Designing a nanobody against a Methanosarcina I42 family protease inhibitor

The starting design is a 122-residue nanobody that sits against the strands and N-terminal loop of a protease inhibitor I42 family protein from Methanosarcina. All structures and binding outcomes here come from computation, not measurement.

Target (possibly one domain of the protein): MLKRPFTIQFPESPGTGFSWDIATTNGLEVMSERYVPCEEDTVDGGYRVWEIQVISCGSQRITGTCRKGNQIVSCFEISIDA

Starting nanobody: EVQLQASGGGFVQPGGSLRLSCAASGATEDLYGGGWFRQAPGKEREFVSAIIVADYTLHYYADSVKGRFTISRDNSKNTVYLQMNSLRAEDTATYYCAWDSEETILGPYDYWGQGTQVTVSS

Here is the predicted structure of the unmutated complex.
């Protein structure tokens, strides 16, 4: 039985060379990934948005990695008890 | 309409602990997401911690508070808590709670509470 999905979003500026990528444990499935720009034309920015489906019980984790080229410059970690 | 009551702030010495509470009342819909933000004088409001409670529980913390702060929720009372341990002078700020009807991390929050002051000073 599928659990409720959730959305995560993190700031990402186009043209800066920084980009987010995520990895999940096996109990999570990435259903979609998109970039949502800021609506104001004069504001440089937006969000990387992921929709996640919980598909297994137990402890799950999402790890985000922000890269510039091949260099990891930032990370995040989200914990889920499903 | 939804009203949020934040409490538990105070004056504490470095290394001390405080527990903030944020109770939601007047909700006519399920509120899945809760979070805490803070703002020090002359600084921008910054994210502290978020929780989603549905048929799973999701926790997220800003790097500056990870390992020291713990967010939790009492589903039966629509109350979100922030346990703050090992407090430092740089944690001094007005703390704001926020609630959301959707399962979104770092999304816009629908409802905001009044701030509660936390002051960490020797």
């Amino acid at each position: 039985m599928l659990k409720r999905p959730f959305t995560i979003q993190f700031p990402e500026s186009p043209g800066t060379g920084f980009s987010w990528d995520i990895a999940t444990t096996n109990g999570l499935e990435v259903m979609s990934e998109r970039y949502v720009p800021c609506e104001e034309d004069t504001v440089d920015g937006g969000y990387r948005v992921w929709e996640i489906q919980v598909i297994s019980c137990g402890s799950q984790r999402i790890t985000g990695t922000c890269r510039k080229g091949n260099q990891i410059v930032s990370c995040f970690e989200i914990s889920i008890d499903a | 309409e939804v009203q949020l009551q934040a409490s538990g702030g105070g004056f504490v010495q470095p290394g001390g602990s405080l527990r903030l509470s944020c109770a939601a009342s007047g909700a006519t819909e399920d509120l899945y997401g809760g979070g805490w933000f803070r703002q020090a004088p002359g600084k921008e409001r910054e994210f502290v911690s978020a929780i989603i409670v549905a048929d799973y529980t999701l926790h997220y913390y800003a790097d500056s508070v990870k390992g020291r702060f713990t967010i939790s929720r009492d589903n039966s009372k629509n109350t979100v808590y922030l346990q703050m341990n090992s407090l430092r002078a740089e944690d001094t700020a007005t703390y704001y709670c926020a609630w959301d009807s959707e399962e979104t991390i770092l999304g816009p929050y629908d409802y905001w509470g009044q701030g509660t002051q936390v002051t960490v000073s020797s």

Residues are numbered sequentially along each chain, not by an antibody scheme. CDR2 pairs backbone to backbone with target S79 and D81, and CDR3 does the same with target T7 and Q9. Nanobody Y56, L58, Y60 and L106 cover a hydrophobic surface that includes target F6, F10, I78 and I80. At the edges, nanobody E103 forms a salt bridge with target R4, and nanobody K66 with target E77. Mutations are all in the nanobody, and each design is built on and compared with the current lead, initially the starting design.

D55P/T57G changes two CDR2 residues: D55 hydrogen-bonds with target K3 and R4, and T57 pairs with the backbone of target D81. Predicted binding is much weaker, and no reliable pose emerges. Proline constrains the backbone while glycine loosens it, so either could upset the loop.

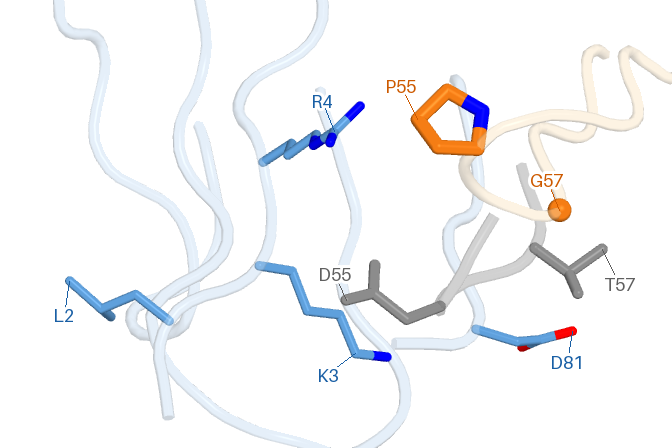
D55P/T57G near target K3, R4 and D81, with old side chains in gray, new ones in orange and target residues in blue. Throughout, dashed lines are the polar contacts of just the one model drawn; some don't hold up in repeat predictions, and the text doesn't count them.

L58F/L106Y replaces the leucine lying on target F6, I78 and I80 and the one contacting target Q9 and F10. The design scores far below the current lead. Its placement is uncertain, perhaps because one or both rings are too bulky.

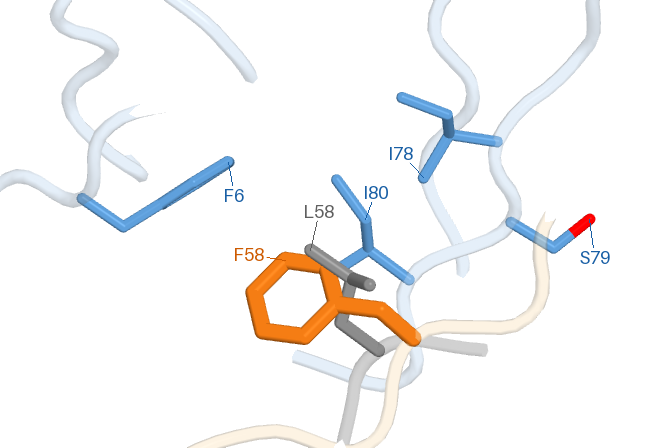
L58F with target F6, I78, S79 and I80.

L58S alters only the leucine over target F6, I78 and I80. The calculation strongly disfavors it and finds no convincing binding mode. A small polar serine probably leaves this hydrophobic patch poorly covered.

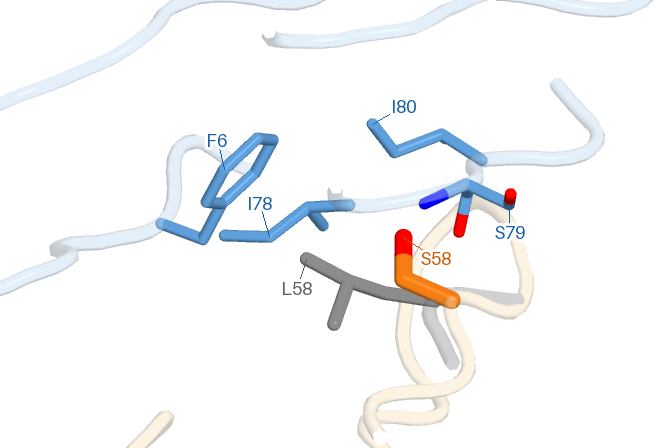
L58S laid onto the earlier pose, with target F6, I78, S79 and I80.

T104F swaps a CDR3 threonine that rests on target T7 and Q9. This is expected to be a much weaker binder, and the model cannot place it with confidence. Threonine suits an extended backbone and polar neighbors, whereas a large hydrophobic ring may not fit here.

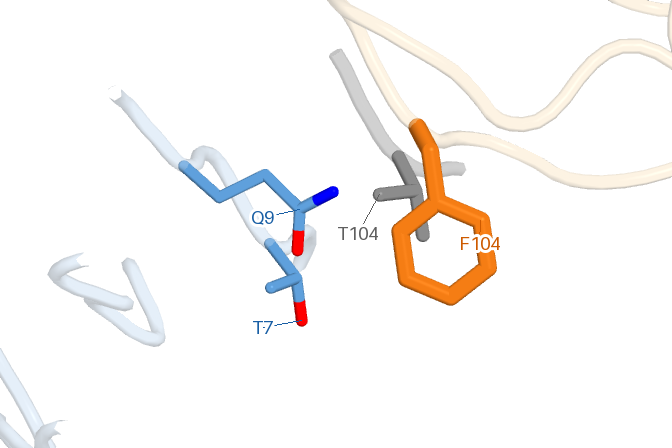
T104F beside target T7 and Q9.

Y32R/L58Y changes the CDR1 tyrosine against target R4 and the leucine on target F6, I78 and I80. It scores far below the current lead, without a dependable pose. Repulsion between the arginines and crowding at position 58 are both plausible causes.

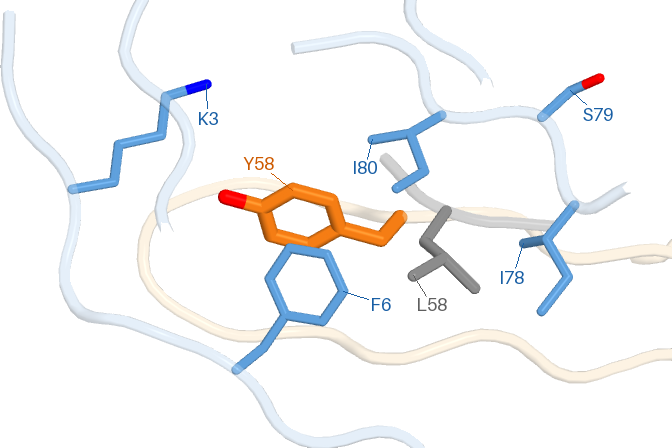
L58Y with target K3, F6, I78 and I80.

D55E/T57V lengthens the aspartate next to target K3 and R4 and removes the hydroxyl from the threonine paired with target D81. Although both changes are modest, predicted binding is far weaker. No trustworthy complex is available to show which one matters.

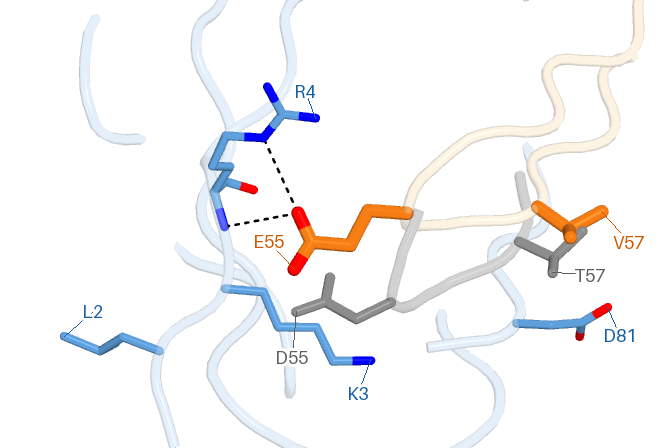
D55E/T57V near target K3, R4 and D81.

I52T/Y56R replaces an isoleucine that grazes target F6 and a tyrosine that contacts target R4, P5, F6, V54, I80 and A82. The pair is heavily disfavored by the calculation. T52 has no stable contact, R56 only brushes target L2, and the nanobody shifts so that H59 takes over the pairing with target D81 from T57. Losing the broad aromatic contact is a likely cause, though it is not tested alone.

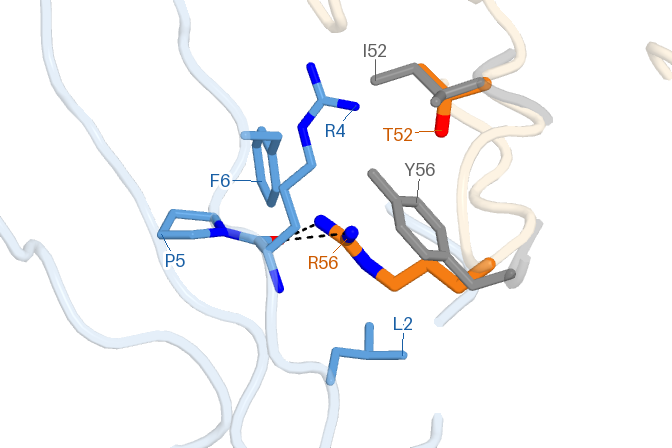
I52T/Y56R near target L2, R4, P5 and F6, with the old binder laid onto the new pose.

E103Q/L106I alters the glutamate that bridges to target R4 and contacts F6 and T7, along with the leucine on target Q9 and F10. Predicted binding falls sharply, and the pose is unresolved. The lost charge and the new branching near the backbone at 106 cannot be separated here.

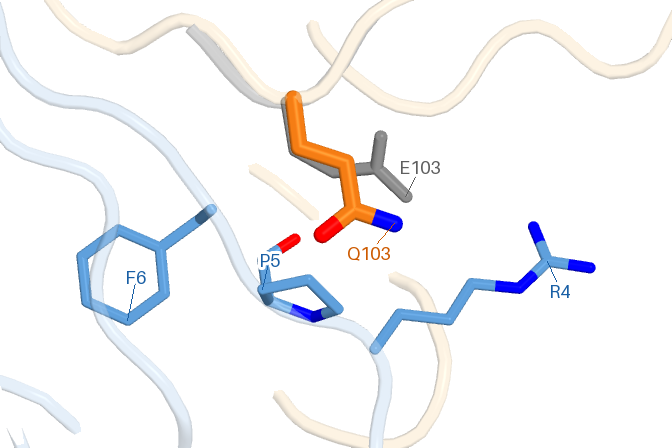
E103Q near target R4, P5 and F6.

Y32W enlarges the ring that lies against target R4. It scores about level with the current lead and is not kept. W32 still rests on R4, while nanobody Y56 loses its hydrogen bond to target P5. Either ring seems able to accommodate the arginine.

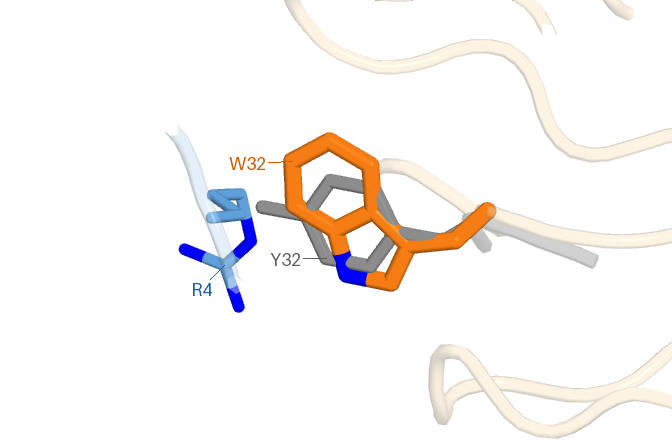
Y32W beside target R4.

T57K/L58K puts lysines at the position paired with target D81 and the one covering target F6, I78 and I80. The design is expected to be a far weaker binder and has no credible pose. Burying a charge at 58 would probably cost more than a lysine near D81 could repay.

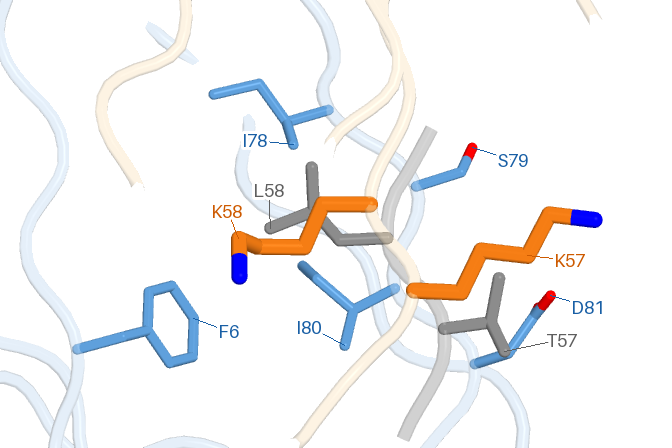
T57K/L58K with target F6, I78, I80 and D81.

L58V shortens the side chain on target F6, I78 and I80 by one carbon. It scores above the current lead and takes its place. V58 keeps F6 and I80, nanobody I52 settles onto F6, and Y56 gains contact with target K3 and a hydrogen bond to the R4 backbone, which D55 loses. A compact, strand-favoring hydrophobic residue may let CDR2 seat more closely.

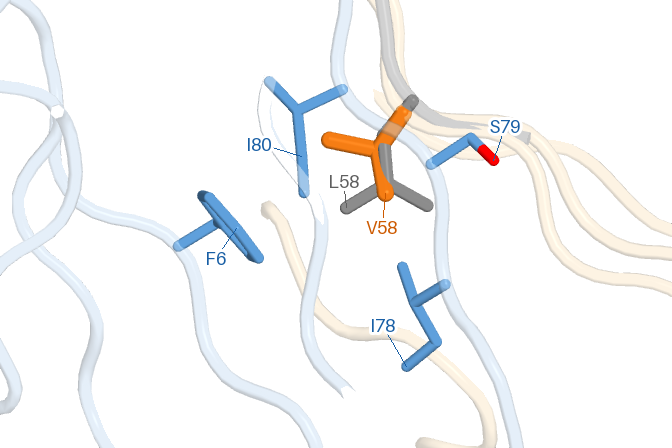
L58V with target F6, I78, S79 and I80.

Y32R/V58A changes the tyrosine on target R4 and the new valine on target F6 and I80. Predicted binding is weaker. R32 touches R4 but brings like charges together, and A58 only skims target I78, S79 and I80. Both could contribute. Since a pose survives with R32 here, L58Y becomes the likelier reason for the earlier collapse of Y32R/L58Y.

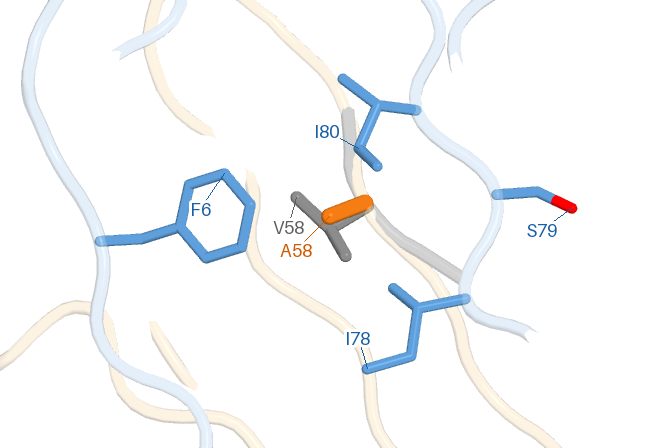
V58A with target F6, I78, S79 and I80.

V53E introduces a charge at a CDR2 position with no lasting target contact. The calculation disfavors it. E53 does not engage the target either, but nanobody Y60, T104 and I105 lose packing against target F76, T7 and I8, respectively. The effect is presumably indirect, perhaps through loop shape.

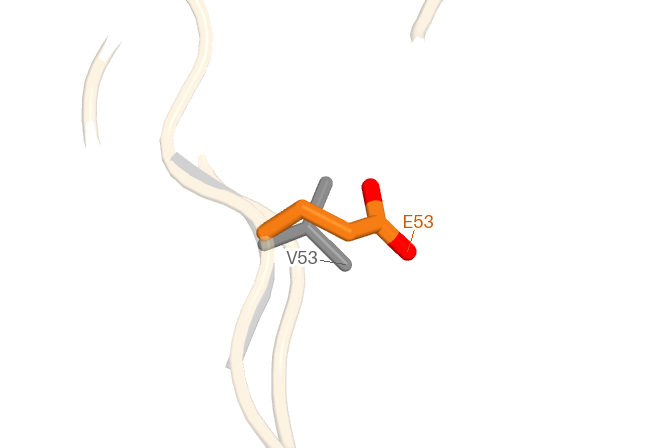
V53E, with no target residue close enough to be drawn.

D30R/G34A changes two CDR1 residues, neither in steady contact with the target. The result is expected to be a stronger binder and becomes the current lead. R30 and A34 also stay off the target, so contacts do not explain the gain, and neither mutation can be credited alone.

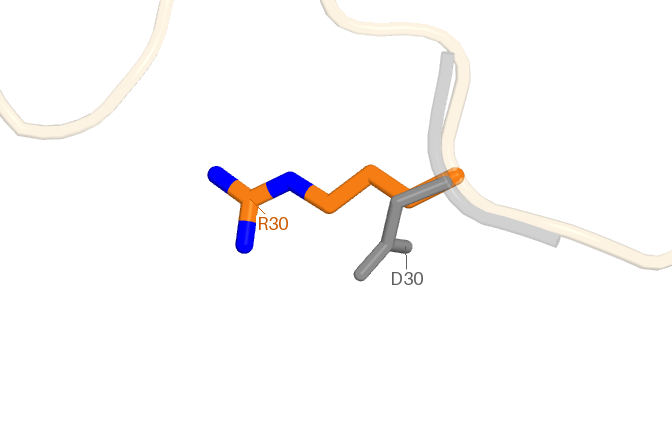
D30R, with no target residue near enough to be drawn.

T57I replaces the threonine whose backbone pairs with target D81. It scores below the current lead. The pairing persists, though nanobody Y60 loses contact with target F76. A hydrophobic side chain may suit this spot beside an aspartate less well than threonine does.

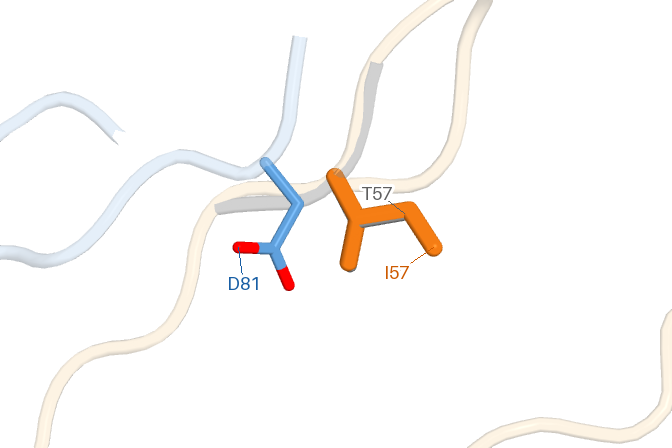
T57I beside target D81.

I105P changes the CDR3 residue that lies on target I8 and pairs with the backbone of T7 and Q9. Predicted binding is far weaker, with no settled pose. Proline has no backbone NH to donate, so it very likely breaks the strand pairing.

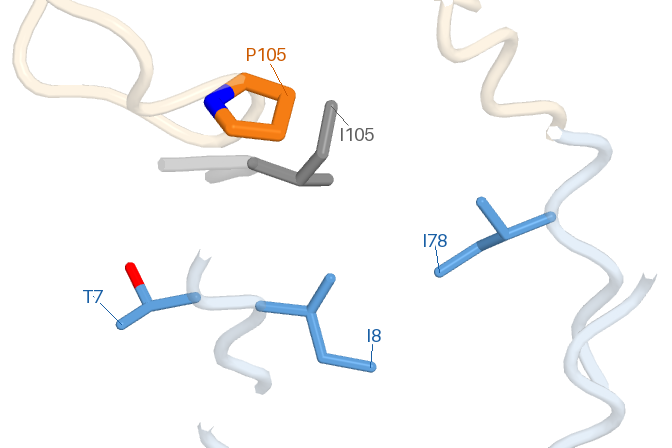
I105P with target T7, I8 and I78.

I52L/E103L changes the isoleucine in light contact with target F6 and the glutamate that bridges to target R4 and also contacts F6 and T7. The pair is favored by the calculation and becomes the current lead. Both leucines pack against F6, and L103 retains the T7 backbone pairing and lies along R4, while nanobody Y56 loses a hydrogen bond to target P5. Fuller burial of F6 may outweigh the lost salt bridge, though the two mutations are only tested together.

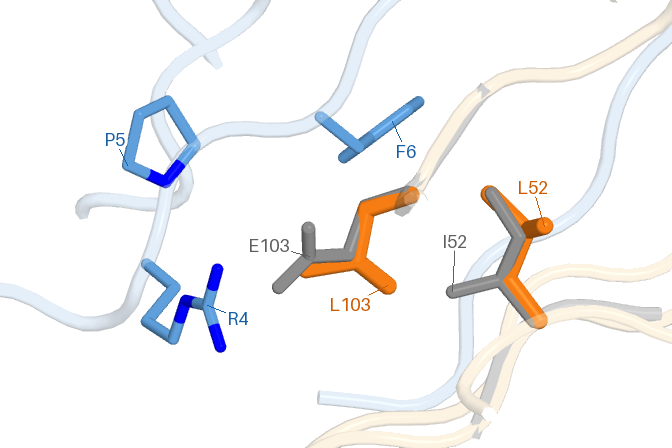
I52L/E103L with target R4, P5 and F6.

L106V shortens the leucine that hydrogen-bonds to target Q9 through its backbone and rests on Q9 and F10. Predicted binding is weaker. V106 hardly reaches Q9 and no longer covers F10, and nanobody I105 loses its backbone pairing with Q9. Leucine's reach probably helps hold this end of CDR3 down.

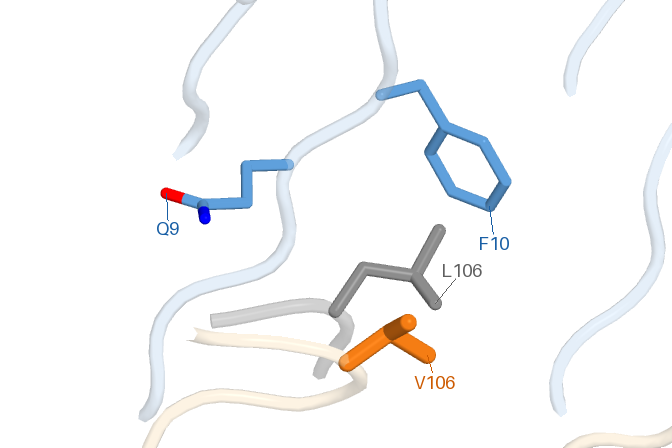
L106V beside target Q9 and F10.

The best design overall is D30R/G34A/I52L/L58V/E103L. It scores far above the starting design, and its interface is predicted with confidence.

Final nanobody: EVQLQASGGGFVQPGGSLRLSCAASGATERLYGAGWFRQAPGKEREFVSAILVADYTVHYYADSVKGRFTISRDNSKNTVYLQMNSLRAEDTATYYCAWDSELTILGPYDYWGQGTQVTVSS

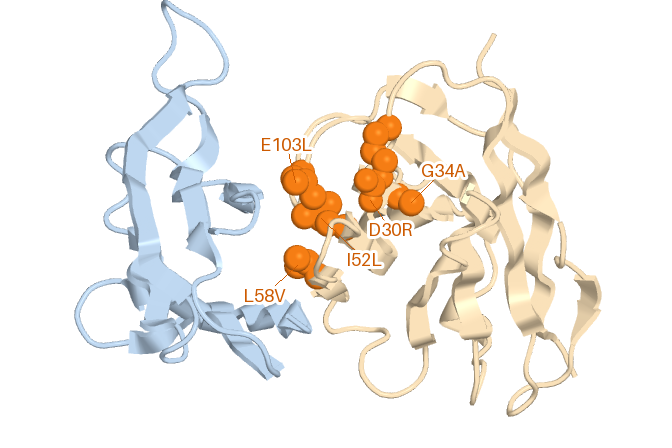
The final complex, with the target in pale blue, the nanobody in pale orange and side chains that differ from the start as orange spheres.

The predictions favor a nanobody that pairs with two target strands and covers the hydrophobic surface between them. Nanobody T57 and H59 pair with target D81 and S79, while L103, I105 and L106 hydrogen-bond along target T7 and Q9. Around target F6, the preferred side chains are tyrosine at 56, valine at 58 and leucines at 52 and 103, the last two as a pair. Nanobody Y60 and a full-length leucine at 106 cover target F10. Near target K3 and R4, the favored designs keep D55 and an aromatic residue at 32. Threonine remains the choice at 57 and 104, and R30/A34 is favored away from the interface.

The calculations argue against proline at 105, a large ring at 104, valine at 106, isoleucine at 57, glutamate at 53 and serine at 58. Aromatic, charged or very small residues at 58, and arginine at 32 or 56, also look unfavorable, although that evidence comes only from double mutants.